# Nanobody substitutions against a DUF2187 protein

The target is a DUF2187 domain-containing protein from Lactobacillales, and the binder is a 124-residue nanobody. All structures and changes in binding are computed predictions, not measurements.

Target sequence: MEIVDYLAKRVKIVSIENKIWIGRVSDYTTSADNDDEGEYICITPESGKLQGQPVVFYPNEIKKIELI

Starting design: QVQLQESGGGLVQAGGSLKLSCTASGLTFSNYALGWFRQIARKKREFVASIFKNGRYSNYLDSVKGRFIISRDDAKNTLYLQMNSLKPEDTAVYYCAARERSRGGIEAEDYDYWGQGTQVTVSS

Backbone model:
């Protein structure tokens, strides 16, 4: 998947923990900017325990991501 | 053999500060996401804070955000929790935890290794 394509979009993520995260993708970091340790996105969840905090997702932490 | 050990707990007056530490043997923290949980008697361990493997992001329980600061020093194989503006509601046993992932989880079941716990008691 190309996680950069979700930047600034509202998404639903099903994580590898089988948790559902809903929020806007607020940041994208390239692997190069992450010391070659992989690219990731941040979402800002709309609800739940981490509402309003940036939550990082690497591609291998995402079971499913979809625009909503 | 993996062992995580917390220290720095104790009795403190409301409004005061404590700094918890957690060190590990048999485990290199730089390969792990790390977290702090707390437990009040007979309740489930409650998420307090987590810090990503690379140290760039941290997440907090809403009631401690702005008062507690999680940090890591991978050169010393040590995790910290700076606790400021302590309230009686913060009284609990605090646990250090490590997860073989880049992102910390918010549930106790997400973590692979645990410390023994350190008591923090905040008097009014």
């Amino acid at each position: 998947m190309e996680i950069v394509d979700y930047l600034a979009k509202r998404v639903k993520i099903v994580s590898i923990e089988n948790k559902i995260w809903i929020g806007r993708v607020s940041d994208y970091t390239t692997s190069a900017d992450n010391d070659d340790e992989g690219e990731y996105i941040c979402i800002t969840p709309e609800s739940g325990k981490l509402q309003g905090q940036p939550v990082v997702f690497y591609p291998n932490e995402i079971k499913k991501i979809e625009l909503i | 053999q993996v062992q995580l050990q917390e220290s720095g707990g104790g009795l403190v007056q409301a409004g005061g500060s404590l700094k918890l530490s957690c060190t590990a043997s048999g485990l290199t923290f730089s390969n792990y996401a790390l977290g702090w949980f707390r437990q009040i008697a007979r309740k489930k361990r409650e998420f307090v804070a987590s810090i990503f493997k690379n140290g760039r992001y941290s997440n907090y329980l809403d009631s401690v955000k702005g008062r507690f600061i999680i940090s890591r020093d991978d050169a010393k194989n040590t995790l910290y929790l700076q606790m400021n503006s302590l309230k009686p509601e913060d009284t609990a046993v605090y646990y250090c935890a490590a997860r073989e992932r880049s992102r910390g989880g918010i549930e106790a079941e997400d973590y692979d290794y645990w410390g023994q716990g350190t008591q923090v008691t905040v008097s009014s």

Numbering is sequential along each chain, not by antibody convention. Residues belong to the binder unless marked as the target's.

The starting CDR2 rests on the target's strands: F52 and Y57 cover target V56, and Y57 hydrogen-bonds to target D27. In CDR3, R99 and R103 form salt bridges with target E17, while E107 pairs with target K19 and K49. Each design builds on the best so far, called the baseline.

## 1. R56Y/N59W/E107D

The binder bearing R56Y/N59W/E107D is predicted to underperform the baseline. It cannot be placed reliably, so only the old contacts offer clues. Tyrosine cannot keep R56's salt bridge to target D35, and tryptophan may disrupt N59's hydrogen bonds to target Q53 and P54.

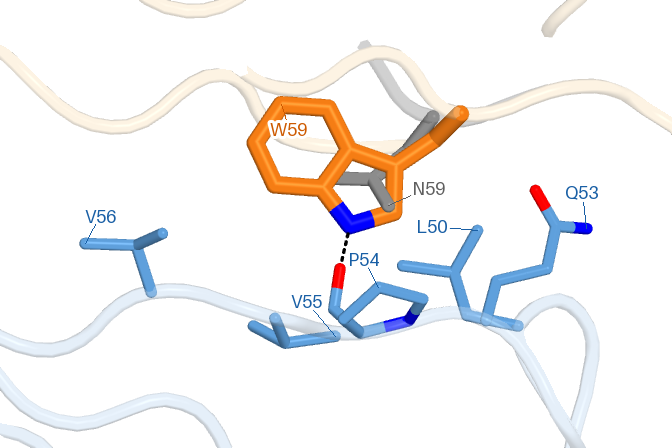
N59W beside target L50, Q53 and P54, with the old side chain gray, the new one orange and target residues blue. These views use one predicted model apiece and draw its polar contacts as dashes; some don't hold up in repeat predictions, and the text doesn't count them.

## 2. F52W/Y57R/R99W

The computed verdict on F52W/Y57R/R99W is strongly destabilizing for binding. The new pose is uncertain. Arginine may poorly replace the Y57 ring against target Y40, C42 and V56, and W99 lacks the charge that pairs with target E17.

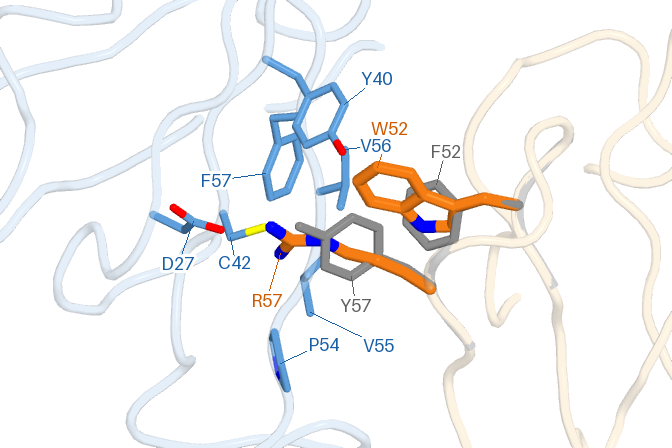
Y57R and F52W, laid onto the earlier pose, near target D27, Y40 and V56.

## 3. Y57F/R99G/E107D

The Y57F/R99G/E107D variant, set against the baseline, is a far weaker predicted binder. No dependable structure emerges, but F57 lacks the hydroxyl that bonds to target D27, and G99 has no side chain for target E17. The shorter D107 may also struggle to reach the target's lysines.

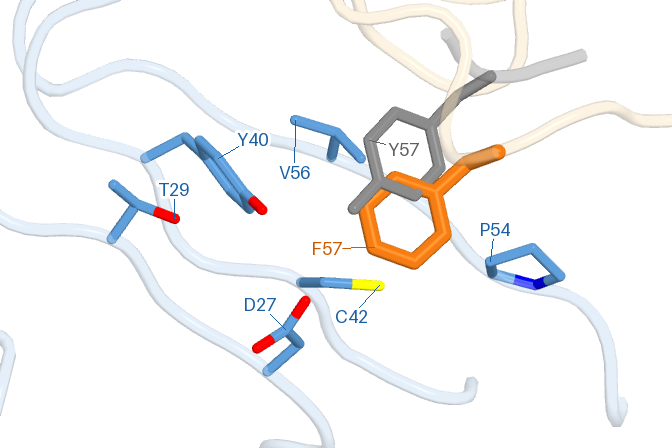
Y57F among target D27, Y40, C42 and V56.

## 4. R99Y/R103T/G105V

With R99Y/R103T/G105V applied, predicted binding is enhanced. Y99 and T103 replace salt bridges to target E17 with hydrogen bonds, T103 sits against target S15, F57 and E61, and V105 grazes target L50. D110 gains a salt bridge to target K19. Neutral hydrogen-bond donors apparently can serve this acidic patch, though no substitution is isolated. This design becomes the baseline.

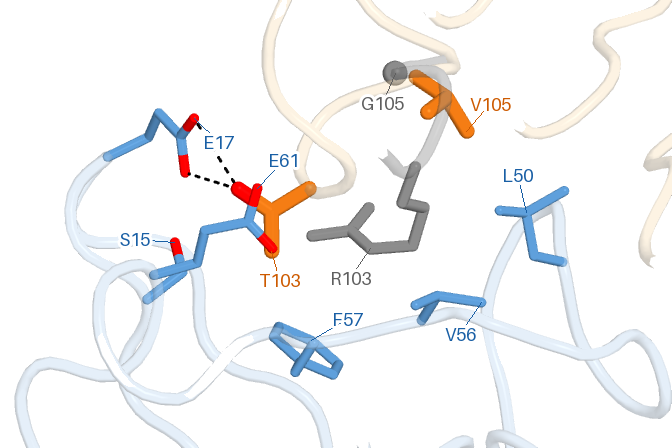
R103T and G105V near target E17, L50, F57 and E61, with the old binder laid onto the new pose.

## 5. R56P/S102D/E107L

When R56P/S102D/E107L is introduced, the modelled complex is much weaker. Its geometry is unresolved. Proline cannot reproduce R56's hydrogen bond to the backbone of target D33, and D102 may be repelled by target E61, which the S102 backbone engages.

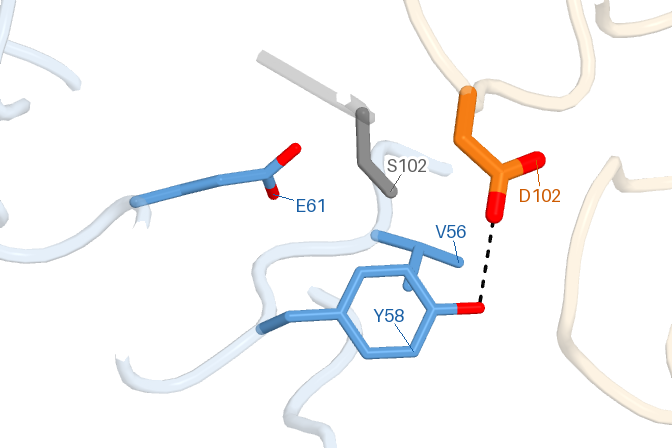
S102D beside target V56, Y58 and E61.

## 6. N54R/Y99R/I106P

The binder bearing N54R/Y99R/I106P outperforms the baseline in prediction. R54 keeps the hydrogen bond to target N34, drops the one to target Y40 and adds a salt bridge to target D35. R99 restores the pairing with target E17, while P106 covers target K49 and L50 as isoleucine does. Better charge matching plausibly helps, and all three substitutions carry forward.

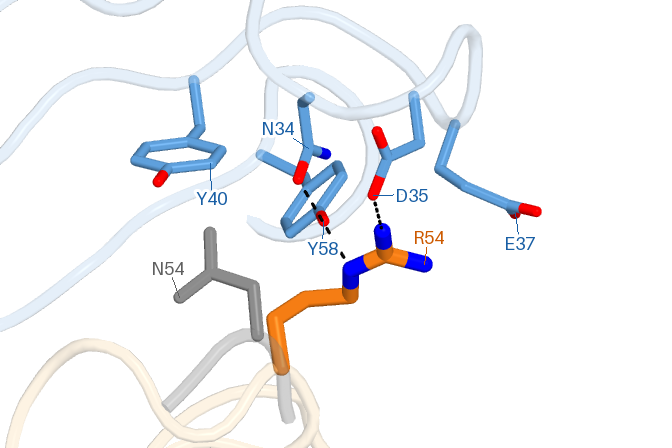
N54R near target N34, D35, E37 and Y40.

## 7. N31R/A33L/G104A

For N31R/A33L/G104A, the computed effect on binding is strongly stabilizing. Direct contacts explain little: positions 31 and 33 have no persistent partner before or after, and A104 only adds light touches on target W21 and V55. Elsewhere, K53 gains a salt bridge to target E37 and a hydrogen bond to target Y58, so the loops may settle differently. This is the new baseline.

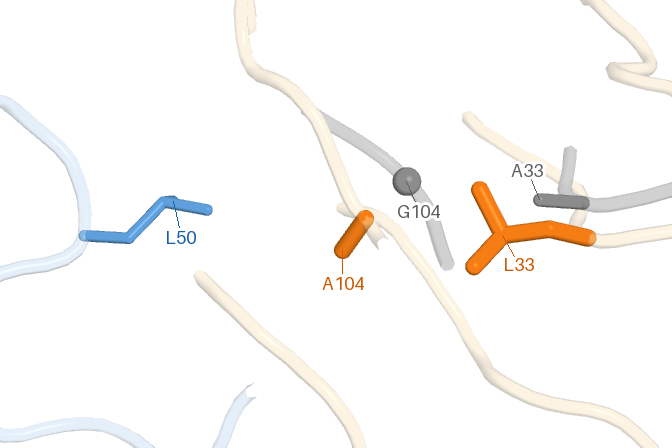
G104A and A33L, shown with target L50.

## 8. R99H/S102A/V105E

Set against the baseline, R99H/S102A/V105E is expected to bind far more weakly. H99 loses target E17, while A102 preserves serine's contacts. E105 forms a salt bridge with target K19, but E107 switches from that lysine to target K49, so the new pair may add little.

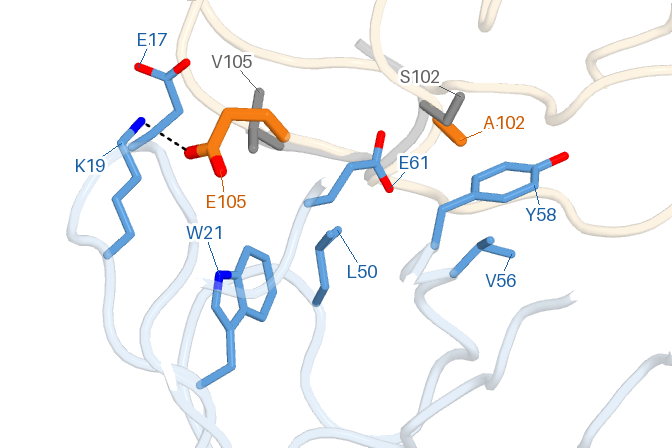
V105E and S102A near target K19, Y58 and E61.

## 9. F52V/K53W/E107Y

With F52V/K53W/E107Y applied, predicted binding is sharply reduced. V52 still meets target V56 but no longer reaches target Y40 or Y58. W53 and Y107 lean on target E37 and K19 respectively, without the former salt bridges. Lost aromatic packing and charge pairing may both matter.

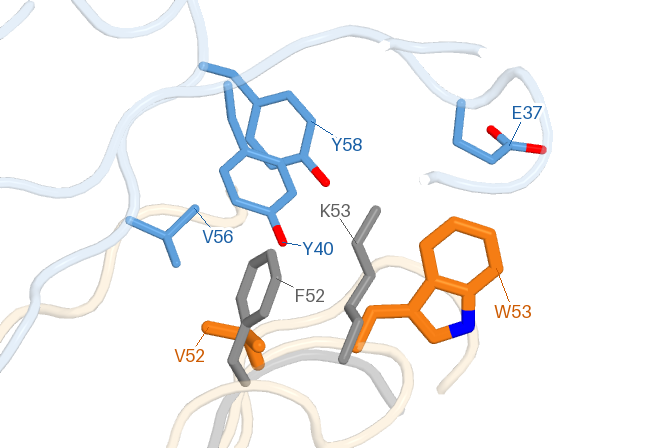
F52V and K53W beside target E37, Y40, V56 and Y58.

## 10. R56L/P106F/D110Y

Introducing R56L/P106F/D110Y weakens the modelled complex. L56 gives up the hydrogen bond to target Y40, and F106 loses target L50. Y110 removes a like charge beside target E17 but sacrifices the salt bridge to target K19. Any relief from repulsion appears outweighed.

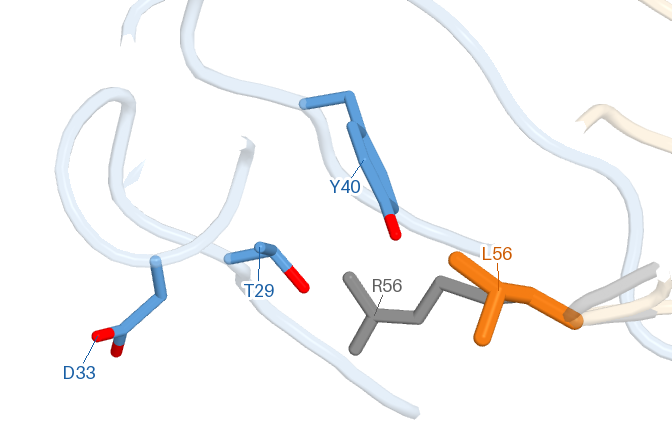
R56L near target T29, D33 and Y40.

## 11. R54N/R99G/T103Y

The binder bearing R54N/R99G/T103Y is predicted to fall far below the baseline. Y103 retains packing with target W21 and F57 and adds hydrogen bonds to target S15 and E17. However, removing the arginines breaks their salt bridges to target D35 and E17, which may cost more.

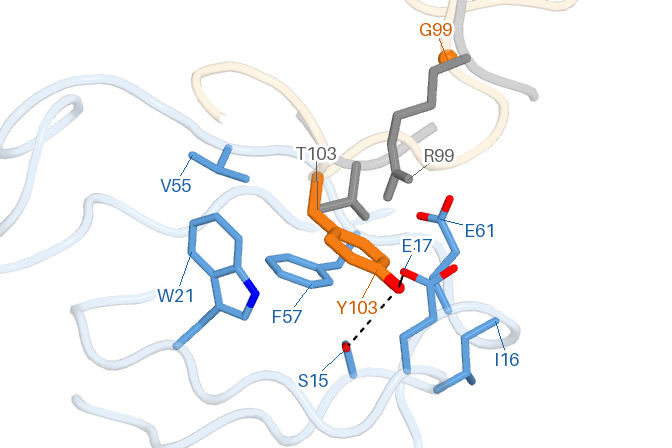
T103Y and R99G among target S15, E17, W21 and F57.

## 12. R54L/T103K/V105I

The change R54L/T103K/V105I is computed to be highly destabilizing for binding. L54 merely brushes target D35 instead of pairing with it. K103 trades a hydrogen bond to the target V56 backbone for a salt bridge to target E17, which I105 also contacts. R101 loses its own bridge to that glutamate, suggesting competition.

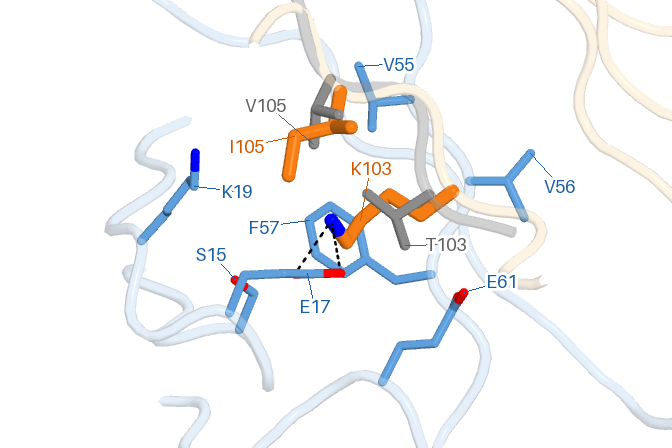
T103K and V105I near target E17, K19, V56 and F57.

## 13. R54G/E100K/T103P

The R54G/E100K/T103P variant is predicted to bind about as well as the baseline. G54 loses target N34 and D35, position 100 stays uninvolved, and P103 keeps only target F57. The contacts do not explain why these losses are tolerated. The baseline is retained.

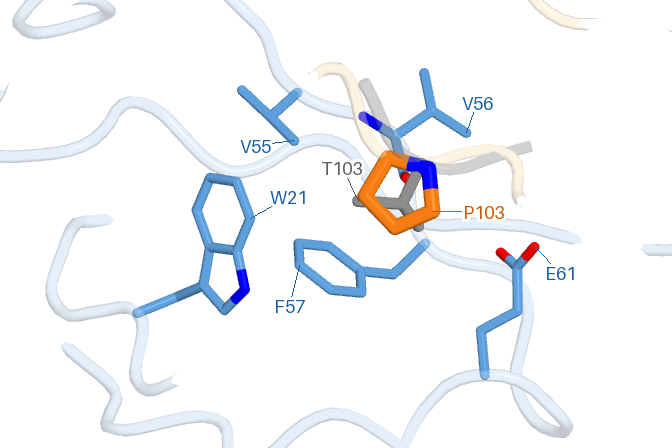
T103P beside target W21, V56 and F57.

## 14. L33D/L34M/V105I

With L33D/L34M/V105I applied, expected binding drops steeply. No trustworthy pose results. In the baseline, V105 rests on target K19, whereas L33 and L34 make no lasting target contact. Altering those leucines, particularly by adding a charge, could disturb support for the binding loops.

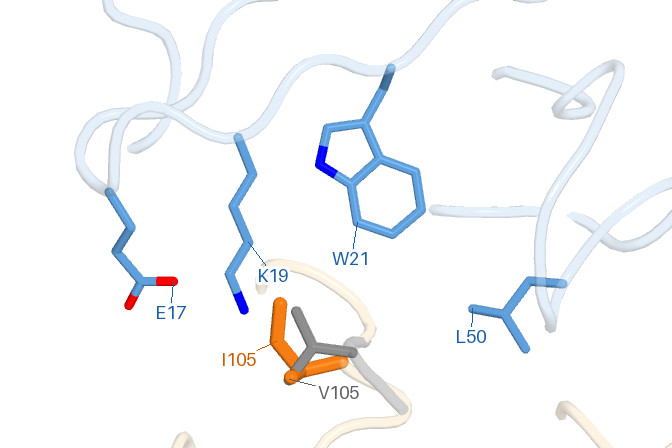
V105I near target E17, K19, W21 and L50.

## 15. K53I/T103R/V105Y

When K53I/T103R/V105Y is introduced, the predicted complex is far weaker. I53 loses the salt bridge to target E37 and the hydrogen bond to target Y58. R103 exchanges its bond to the target V56 backbone for pairing with target E17, and Y105 extends onto target W21, apparently without compensating.

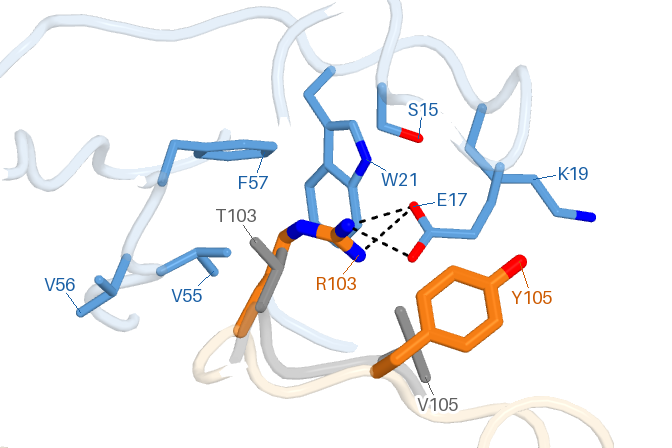
T103R and V105Y among target E17, K19, W21 and F57.

## 16. F52W/R99A/T103S

The binder bearing F52W/R99A/T103S greatly underperforms the baseline in prediction. W52 loses target Y40, and A99 loses target E17. S103 hydrogen-bonds to that glutamate but no longer touches target W21. Any of these losses could contribute.

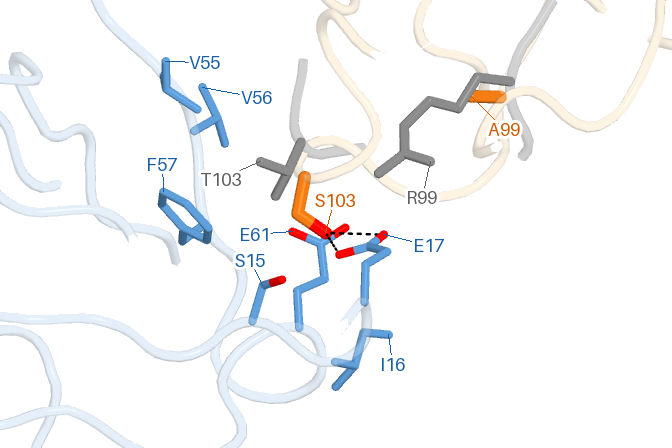
T103S and R99A near target E17, F57 and E61.

## 17. K53E/R54N/T103R

The computed verdict on K53E/R54N/T103R is destabilizing for binding. Positions 53 and 54 give up salt bridges to target E37 and D35. R31 picks up target E37, and R103 pairs with target E17 and E61, perhaps softening the cost of placing a glutamate beside an acidic loop.

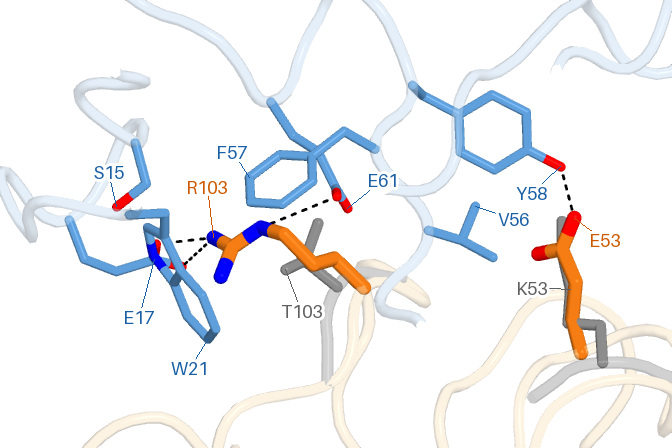
T103R and K53E near target E17, F57, Y58 and E61.

## The resulting binder

Design 7 is the overall best, with a confidently modelled interface and far better predicted binding than the start. It carries N31R/A33L/N54R/R103T/G104A/G105V/I106P, with position 99 back to arginine.

Final sequence: QVQLQESGGGLVQAGGSLKLSCTASGLTFSRYLLGWFRQIARKKREFVASIFKRGRYSNYLDSVKGRFIISRDDAKNTLYLQMNSLKPEDTAVYYCAARERSTAVPEAEDYDYWGQGTQVTVSS

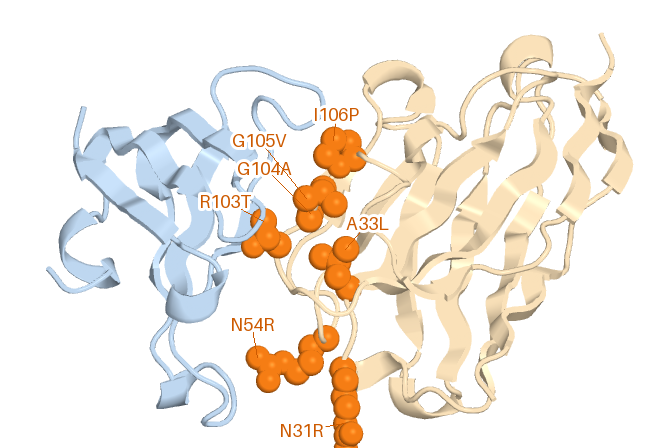
The whole complex, with the target pale blue, the binder pale orange and side chains that differ from the start as orange spheres.

## What this target wants

Because substitutions come in groups, preferences at single positions are inferences. In CDR2, the predictions favor aromatic F52 and Y57 over target Y40 and V56, with positive K53 facing target E37. R54 complements target D35, although one design tolerates glycine there.

In CDR3, they favor a side chain at 99 that engages target E17, as arginine and tyrosine do, and acidic E107 and D110 near target K19. Compact residues at 103 to 106 appear to suit the surface around target W21, L50 and F57. R31 and L33 accompany a large predicted gain without steady target contact.

The predictions disfavor combinations that remove the positive charge at 53, disconnect 99 from target E17, replace F52 or Y57, or put long or bulky side chains at 103, even when these add new contacts.